# A minibinder against the phage-like element PBSX protein XkdF

The starting design is a 66-residue minibinder with one strand and three helices, modelled against the phage-like element PBSX protein XkdF from an uncultured Caudovirales phage. Every structure and outcome here is computed, and none is measured.

Target sequence: MKIVEVTLDKKDIADIVHCAIEGGINYWGECRGYKWSEWYEPDPEKSYKTEHGEYNAEKLKELPDNYVYVQIKEDEDSVEPTRSPNTWVQIRKADIERGFALAFAKHPHLYQARDGEVDMDATGGEIIMQYAIFGELIYG

Starting design: QDFPPDFSVKMTARELLDLMEDAEREFGEEFVRRVDAIANAPDLTNEEKLVRKVALVYQLRRAAAQ

Structure prediction before any mutation:
Amino acid sequence: MKIVEVTLDKKDIADIVHCAIEGGINYWGECRGYKWSEWYEPDPEKSYKTEHGEYNAEKLKELPDNYVYVQIKEDEDSVEPTRSPNTWVQIRKADIERGFALAFAKHPHLYQARDGEVDMDATGGEIIMQYAIFGELIYG
Amino acid sequence: QDFPPDFSVKMTARELLDLMEDAEREFGEEFVRRVDAIANAPDLTNEEKLVRKVALVYQLRRAAAQ
Repeated sequence: MKIVEVTLDKKDIADIVHCAIEGGINYWGECRGYKWSEWYEPDPEKSYKTEHGEYNAEKLKELPDNYVYVQIKEDEDSVEPTRSPNTWVQIRKADIERGFALAFAKHPHLYQARDGEVDMDATGGEIIMQYAIFGELIYG
Repeated sequence: QDFPPDFSVKMTARELLDLMEDAEREFGEEFVRRVDAIANAPDLTNEEKLVRKVALVYQLRRAAAQ
């Protein structure tokens, strides 16, 4: 059997979830259940400029592997009439890791390593979520 | 180049991205052409494409070491 298993540390996972939620998914779906306070440290110097502080390494380290980062549901208007009804899909570390591997395999130019981090924009983030949920790119 | 029938590797996403960027730097346009051919192969799943791209880097480095 031939396998390439791709892993993400929790900081990269948080970045991907952030990119996806903050502008990517809303073209086709709805998000819920993300709890920024569990993985962001409030930054008083930045609170007047952003809603989020810096990632808290200790909080991220404590998240279990089965932690649900976000739940995603397709908009009813987006779903083809012949597909299943809306359900809230729970997105965990393993889902994001598989989504990244598939997204990179098909769309490698969306993802870069910069300053030791995985870098992408909102489009890159939401495409990872499509592969995580559907195993393919449905919304284009 | 021969390739073990069982190919299994685990890497971080950062290592994967670095691996591909380094291979492009090391092997130039020939690597890019072969990666593009894999990416556009209609008979491969995305999982198979990923495996072949990574294996290509290992194959090229192995050949270059000889």

The binder's strand pairs with the target's N-terminal strand through backbone hydrogen bonds. Its first helix lies against target Phe100 and Phe104 and reaches the acidic target residues Asp9 and Asp12, while its third helix covers target Val4 and Ala101. Below, residues belong to the binder unless labelled as the target's.

## The first helix and the paired strand

The first mutant combines P5L, L17Y and L50V. Pro5 grazes target Met1 and Lys2; Leu17 nestles among target Phe100, Phe104, Tyr111, Gln112, Ala113 and Val118; Leu50 rests on target Val4, Ala101 and Phe104. The mutant comes out far behind the starting design in the prediction. It cannot be placed reliably on the target. Tyrosine may overfill the Leu17 pocket, but the three effects cannot be separated.

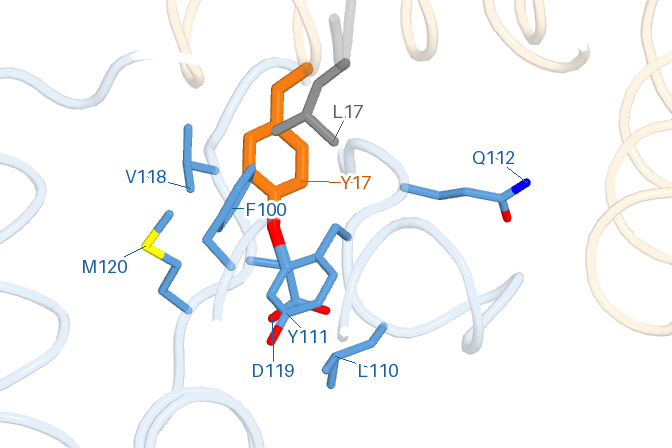
L17Y among target Phe100, Tyr111 and Val118, with the old side chain gray, the new one orange and target residues blue. Only one of the repeated predictions is pictured each time, with dashes for its possible hydrogen bonds; the description keeps to bonds found in a majority of the models.

M20H replaces a first-helix methionine that lies against target Phe104. Predicted binding is about unchanged, and the mutation is not kept. Histidine maintains the contact, suggesting that its ring can stand in for methionine.

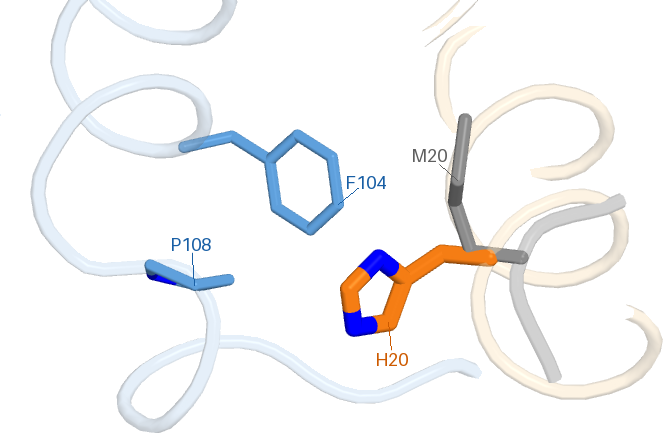
M20H beside target Phe104 and Pro108.

M11K alters a strand residue whose backbone pairs with target Glu5 and Thr7. This mutant is a poorer predicted binder. The pairing survives, but an additional hydrogen bond to target Thr7 disappears, as does one from Asp6 to target Met1, so the strand may sit less snugly.

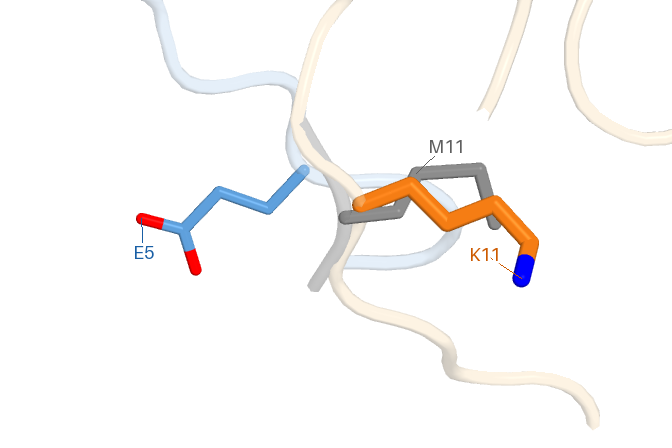
M11K next to target Glu5.

P5I, K10L and E47N come together. Lys10 lies across target Glu5 and Thr7, while Pro5 only brushes target Met1 and Lys2, and Glu47 target Leu102. The predicted effect is strongly negative. Leu10 keeps both neighbours, but Asp6 and Phe7 lose their hydrogen bonds to target Met1. A frayed strand end, or the loss of positive charge beside target Glu5, could contribute.

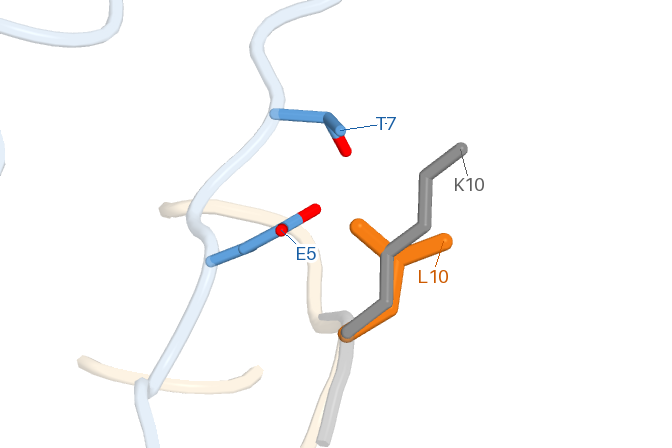
K10L with target Glu5 and Thr7.

L17E puts a carboxylate in place of the leucine in the pocket around target Phe100 and Val118. It is predicted to destabilize the complex greatly. Glutamate retains only target Phe104 and Tyr111, and Arg14 loses its salt bridge to target Asp9. Burying a charge among nonpolar side chains is probably costly.

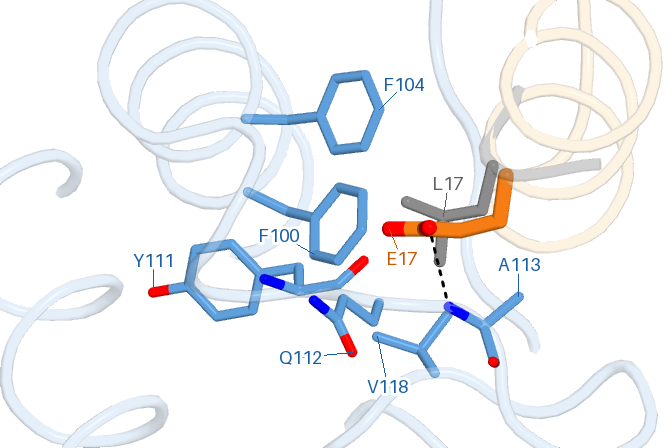
L17E amid target Phe100, Phe104, Tyr111 and Val118.

## The second helix and the strand edge

The next mutant carries M20H, A39V and Y58A. Met20 touches target Phe104, whereas Ala39 in the second helix and Tyr58 in the third have no lasting target contact. The combination is predicted to bind better and becomes the best design so far. Val39 lies against target Lys106 and Pro108, and its backbone hydrogen-bonds to that lysine. His20 stays on target Phe104, Ala58 has no steady partner, and Glu21 gains a hydrogen bond to the backbone of target Ala113. The wider interface may explain the gain, though this mutant alone cannot assign credit.

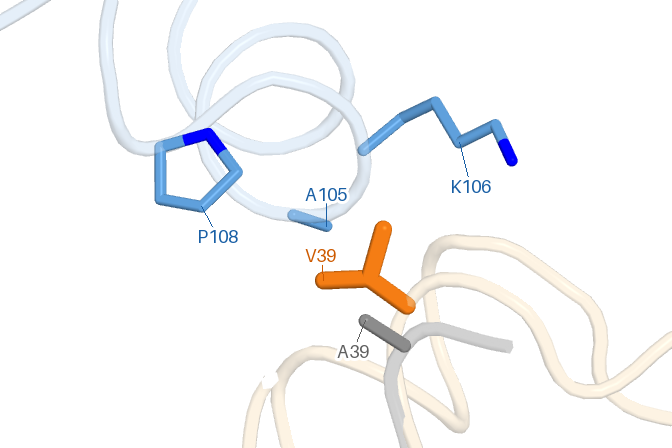
A39V near target Ala105, Lys106 and Pro108.

S8A removes the hydroxyl of a strand serine that skims target Ile3. The prediction comes out level, so serine stays. Ala8 now touches target Glu5 while Lys10 leaves target Thr7, perhaps an even trade.

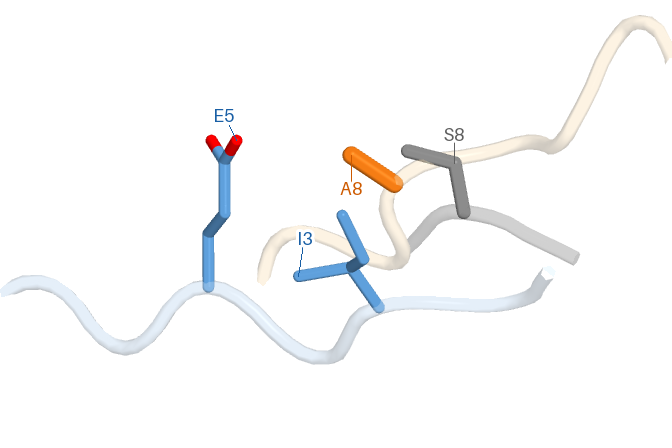
S8A alongside target Ile3 and Glu5.

V39A returns the valine on target Lys106 and Pro108 to alanine. The mutant falls behind the best design so far in the prediction. Alanine keeps the backbone hydrogen bond but loses the packing against both residues. This isolates a contribution from Val39, most likely through its extra nonpolar surface.

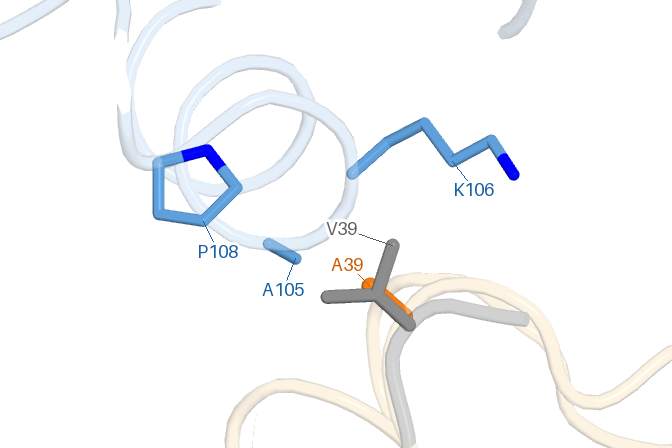
V39A near target Ala105, Lys106 and Pro108.

## The hydrophobic pocket and its surroundings

L17R swaps the leucine enclosed by target Phe100, Phe104 and Tyr111 for a long, positively charged side chain. The mutant is predicted to bind far worse. No dependable bound arrangement emerges, so there are no new contacts to read. Taken with L17E, it suggests that the pocket tolerates neither charge.

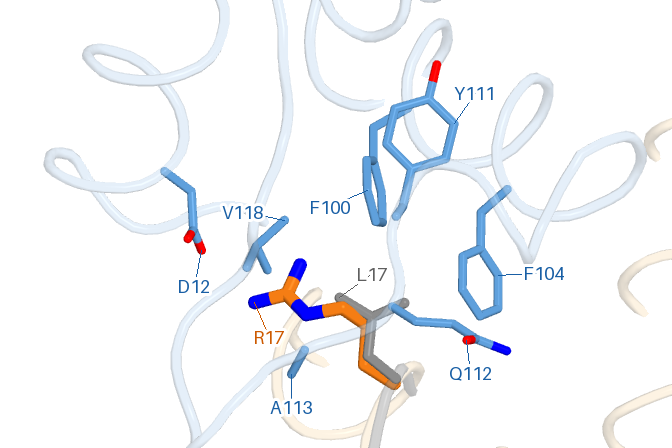
L17R with target Asp12, Phe100, Phe104 and Tyr111.

F7Y, L16M and E21N are made together. Phe7 leans on target Lys2 and pairs with target Ile3, Leu16 touches target Phe104, and Glu21 hydrogen-bonds to target Ala113. The result is a much poorer predicted binder. Tyr7 and Asn21 make only glancing contacts, although Met16 reaches target Val6 as well as Phe104. Weakened contacts at positions 7 and 21 are plausible causes, but neither is tested alone.

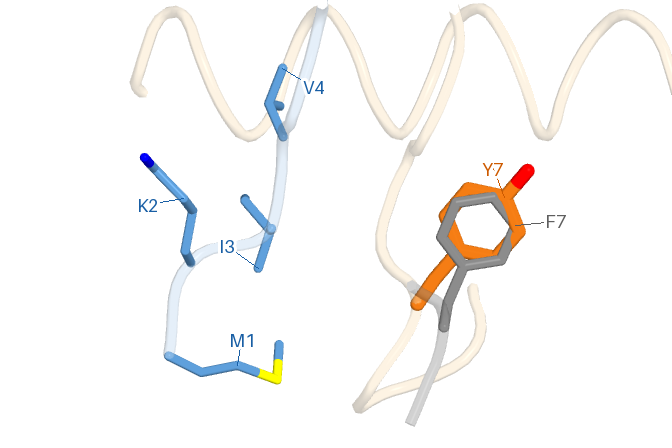
F7Y beside target Met1, Lys2, Ile3 and Val4.

M11Q introduces an amide where methionine, in the best design so far, rests on target Val4. The predicted effect is large and negative. Gln11 keeps the backbone pairing but leaves that valine, and Lys10, Arg14 and Val51 lose packing too. The cost may come from this broader loosening.

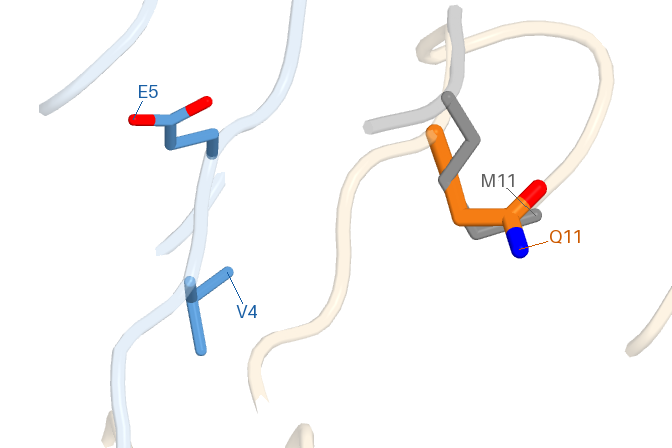
M11Q next to target Val4 and Glu5.

R14S shortens the arginine that forms salt bridges with target Asp9 and Asp12 and touches target Gly116 and Glu117. It is predicted to destabilize the complex. Serine still hydrogen-bonds to the backbone of target Gly116, but both salt bridges vanish, which probably accounts for the loss.

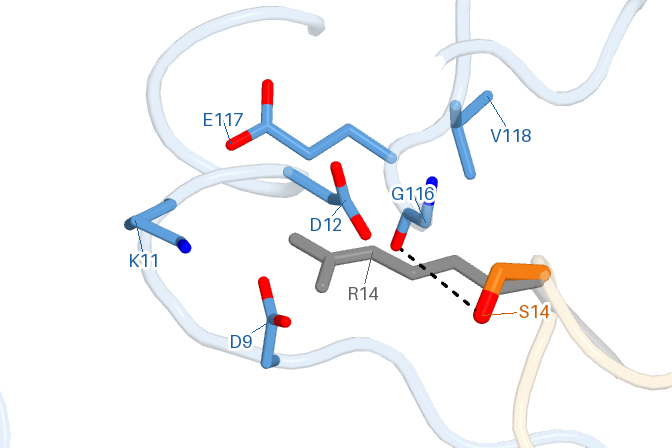
R14S among target Asp9, Asp12, Gly116 and Glu117.

## The helical face and the end of the strand

N46L changes a third-helix asparagine that sits against target Leu102. This mutant comes out ahead in the prediction and is carried forward. Leu46 keeps that neighbour and adds target Lys106 and Tyr131. Similar in size to asparagine but nonpolar, leucine seems a closer match for a patch built from a leucine, an aromatic ring and a lysine's hydrocarbon stem.

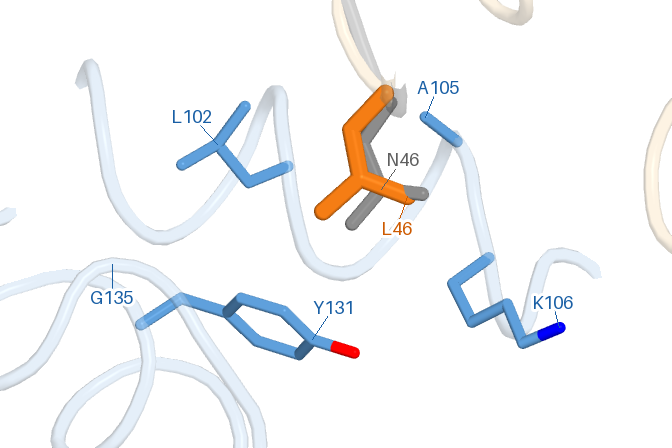
N46L with target Leu102, Lys106 and Tyr131.

H20L replaces the histidine on target Phe104. Predicted binding is worse, so histidine remains. Leucine still touches the phenylalanine, but Val39 loses packing against target Lys106, and Lys53 against target Ala105. Since nonpolar methionine did about as well as histidine earlier, leucine's branched shape is a likelier cause than its hydrophobicity.

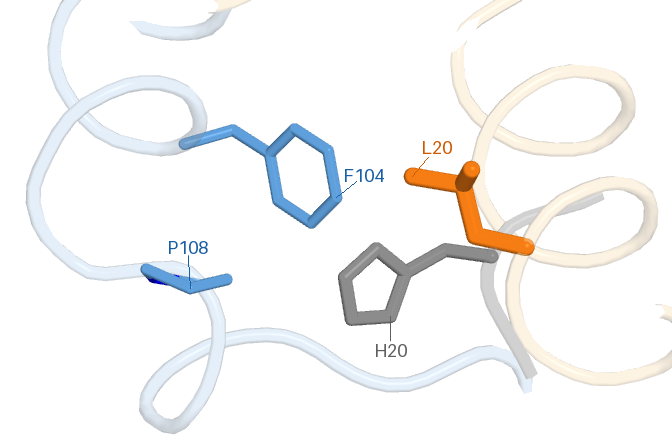
H20L beside target Phe104 and Pro108.

M11F places an aromatic ring where methionine meets target Val4. The predicted effect is roughly neutral, and methionine is retained. Phe11 preserves both that contact and the backbone pairing, so there appears to be room for a ring.

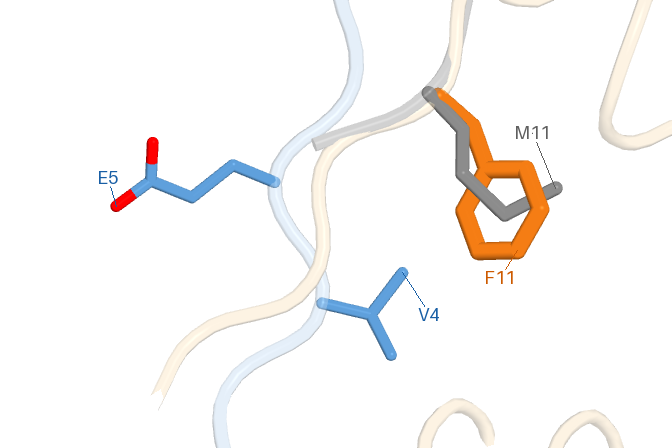
M11F next to target Val4 and Glu5.

M11N exchanges the same methionine on target Val4 for a short amide. It is predicted to bind about equally well and is not adopted. Asn11 keeps the pairing but gives up the valine, just as glutamine did, so that loss alone cannot explain M11Q. New contacts elsewhere, such as Glu47 on target Val4, might compensate, but the difference remains unclear.

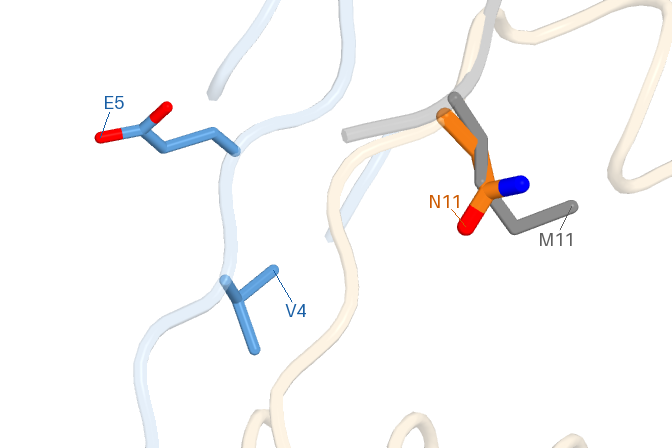
M11N next to target Val4 and Glu5.

Another mutant joins K10Y, R14H and L50I. Lys10 spans target Glu5 and Thr7, Arg14 bridges to target Asp9 and Asp12, and Leu50 covers target Val4, Ala101 and Phe104. The prediction puts it far behind the best design so far. Tyr10 loses target Thr7, His14 makes neither salt bridge, and Ile50 trades target Phe104 for target Ala105. The missing salt bridges echo R14S, though any of the three mutations may contribute.

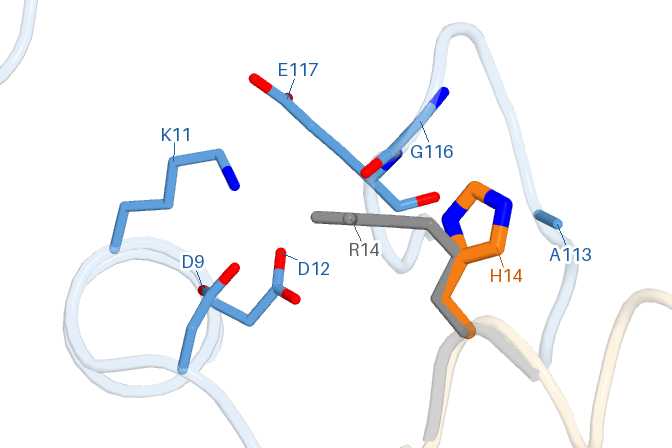
R14H among target Asp9, Asp12, Gly116 and Glu117.

K53Q neutralizes a third-helix lysine that hydrogen-bonds to the backbone of target Phe104 and Ala105. It is predicted to stabilize the complex and is kept. Gln53 holds only the bond to target Ala105, while His20 gains contact with target Pro108. These contacts do not clearly explain the gain; less positive charge in the neighbourhood of target Lys106 is one possibility.

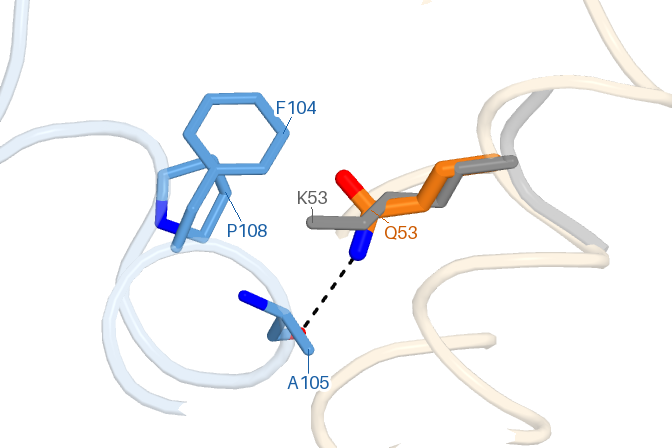
K53Q near target Phe104, Ala105 and Pro108.

## The whole interface

The best design overall carries M20H, A39V, N46L, K53Q and Y58A. It is a far better predicted binder than the starting design, and its interface is modelled with confidence.

Final design: QDFPPDFSVKMTARELLDLHEDAEREFGEEFVRRVDAIVNAPDLTLEEKLVRQVALVAQLRRAAAQ

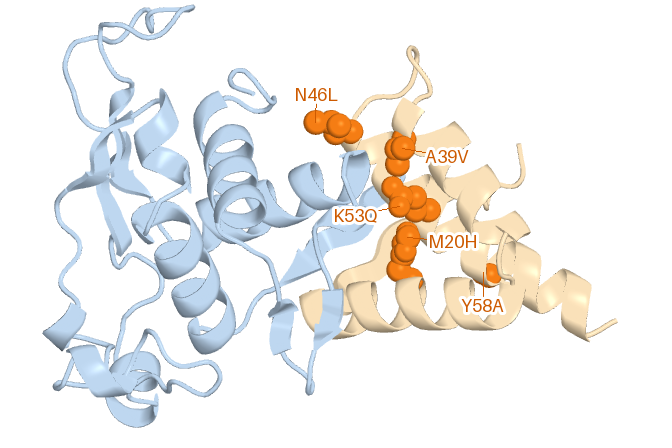
The final complex, with the target pale blue, the binder pale orange and side chains that differ from the start as orange spheres.

The predictions favor a binder that pairs its strand with target Ile3, Glu5 and Thr7 and fills the pocket around target Phe100 and Phe104 with Leu17. They favor Arg14 against target Asp9 and Asp12, nonpolar Val39 and Leu46 around target Lys106, and neutral, hydrogen-bonding glutamine at position 53. Phe7, Lys10, Leu16, Glu21 and Leu50 seem worth keeping, although they were changed only in combinations.

Position 20 accepts histidine or methionine, and position 11 methionine, phenylalanine or asparagine. The predictions disfavor a charge at 17, loss of the salt bridges at 14, alanine at 39, leucine at 20, and lysine or glutamine at 11.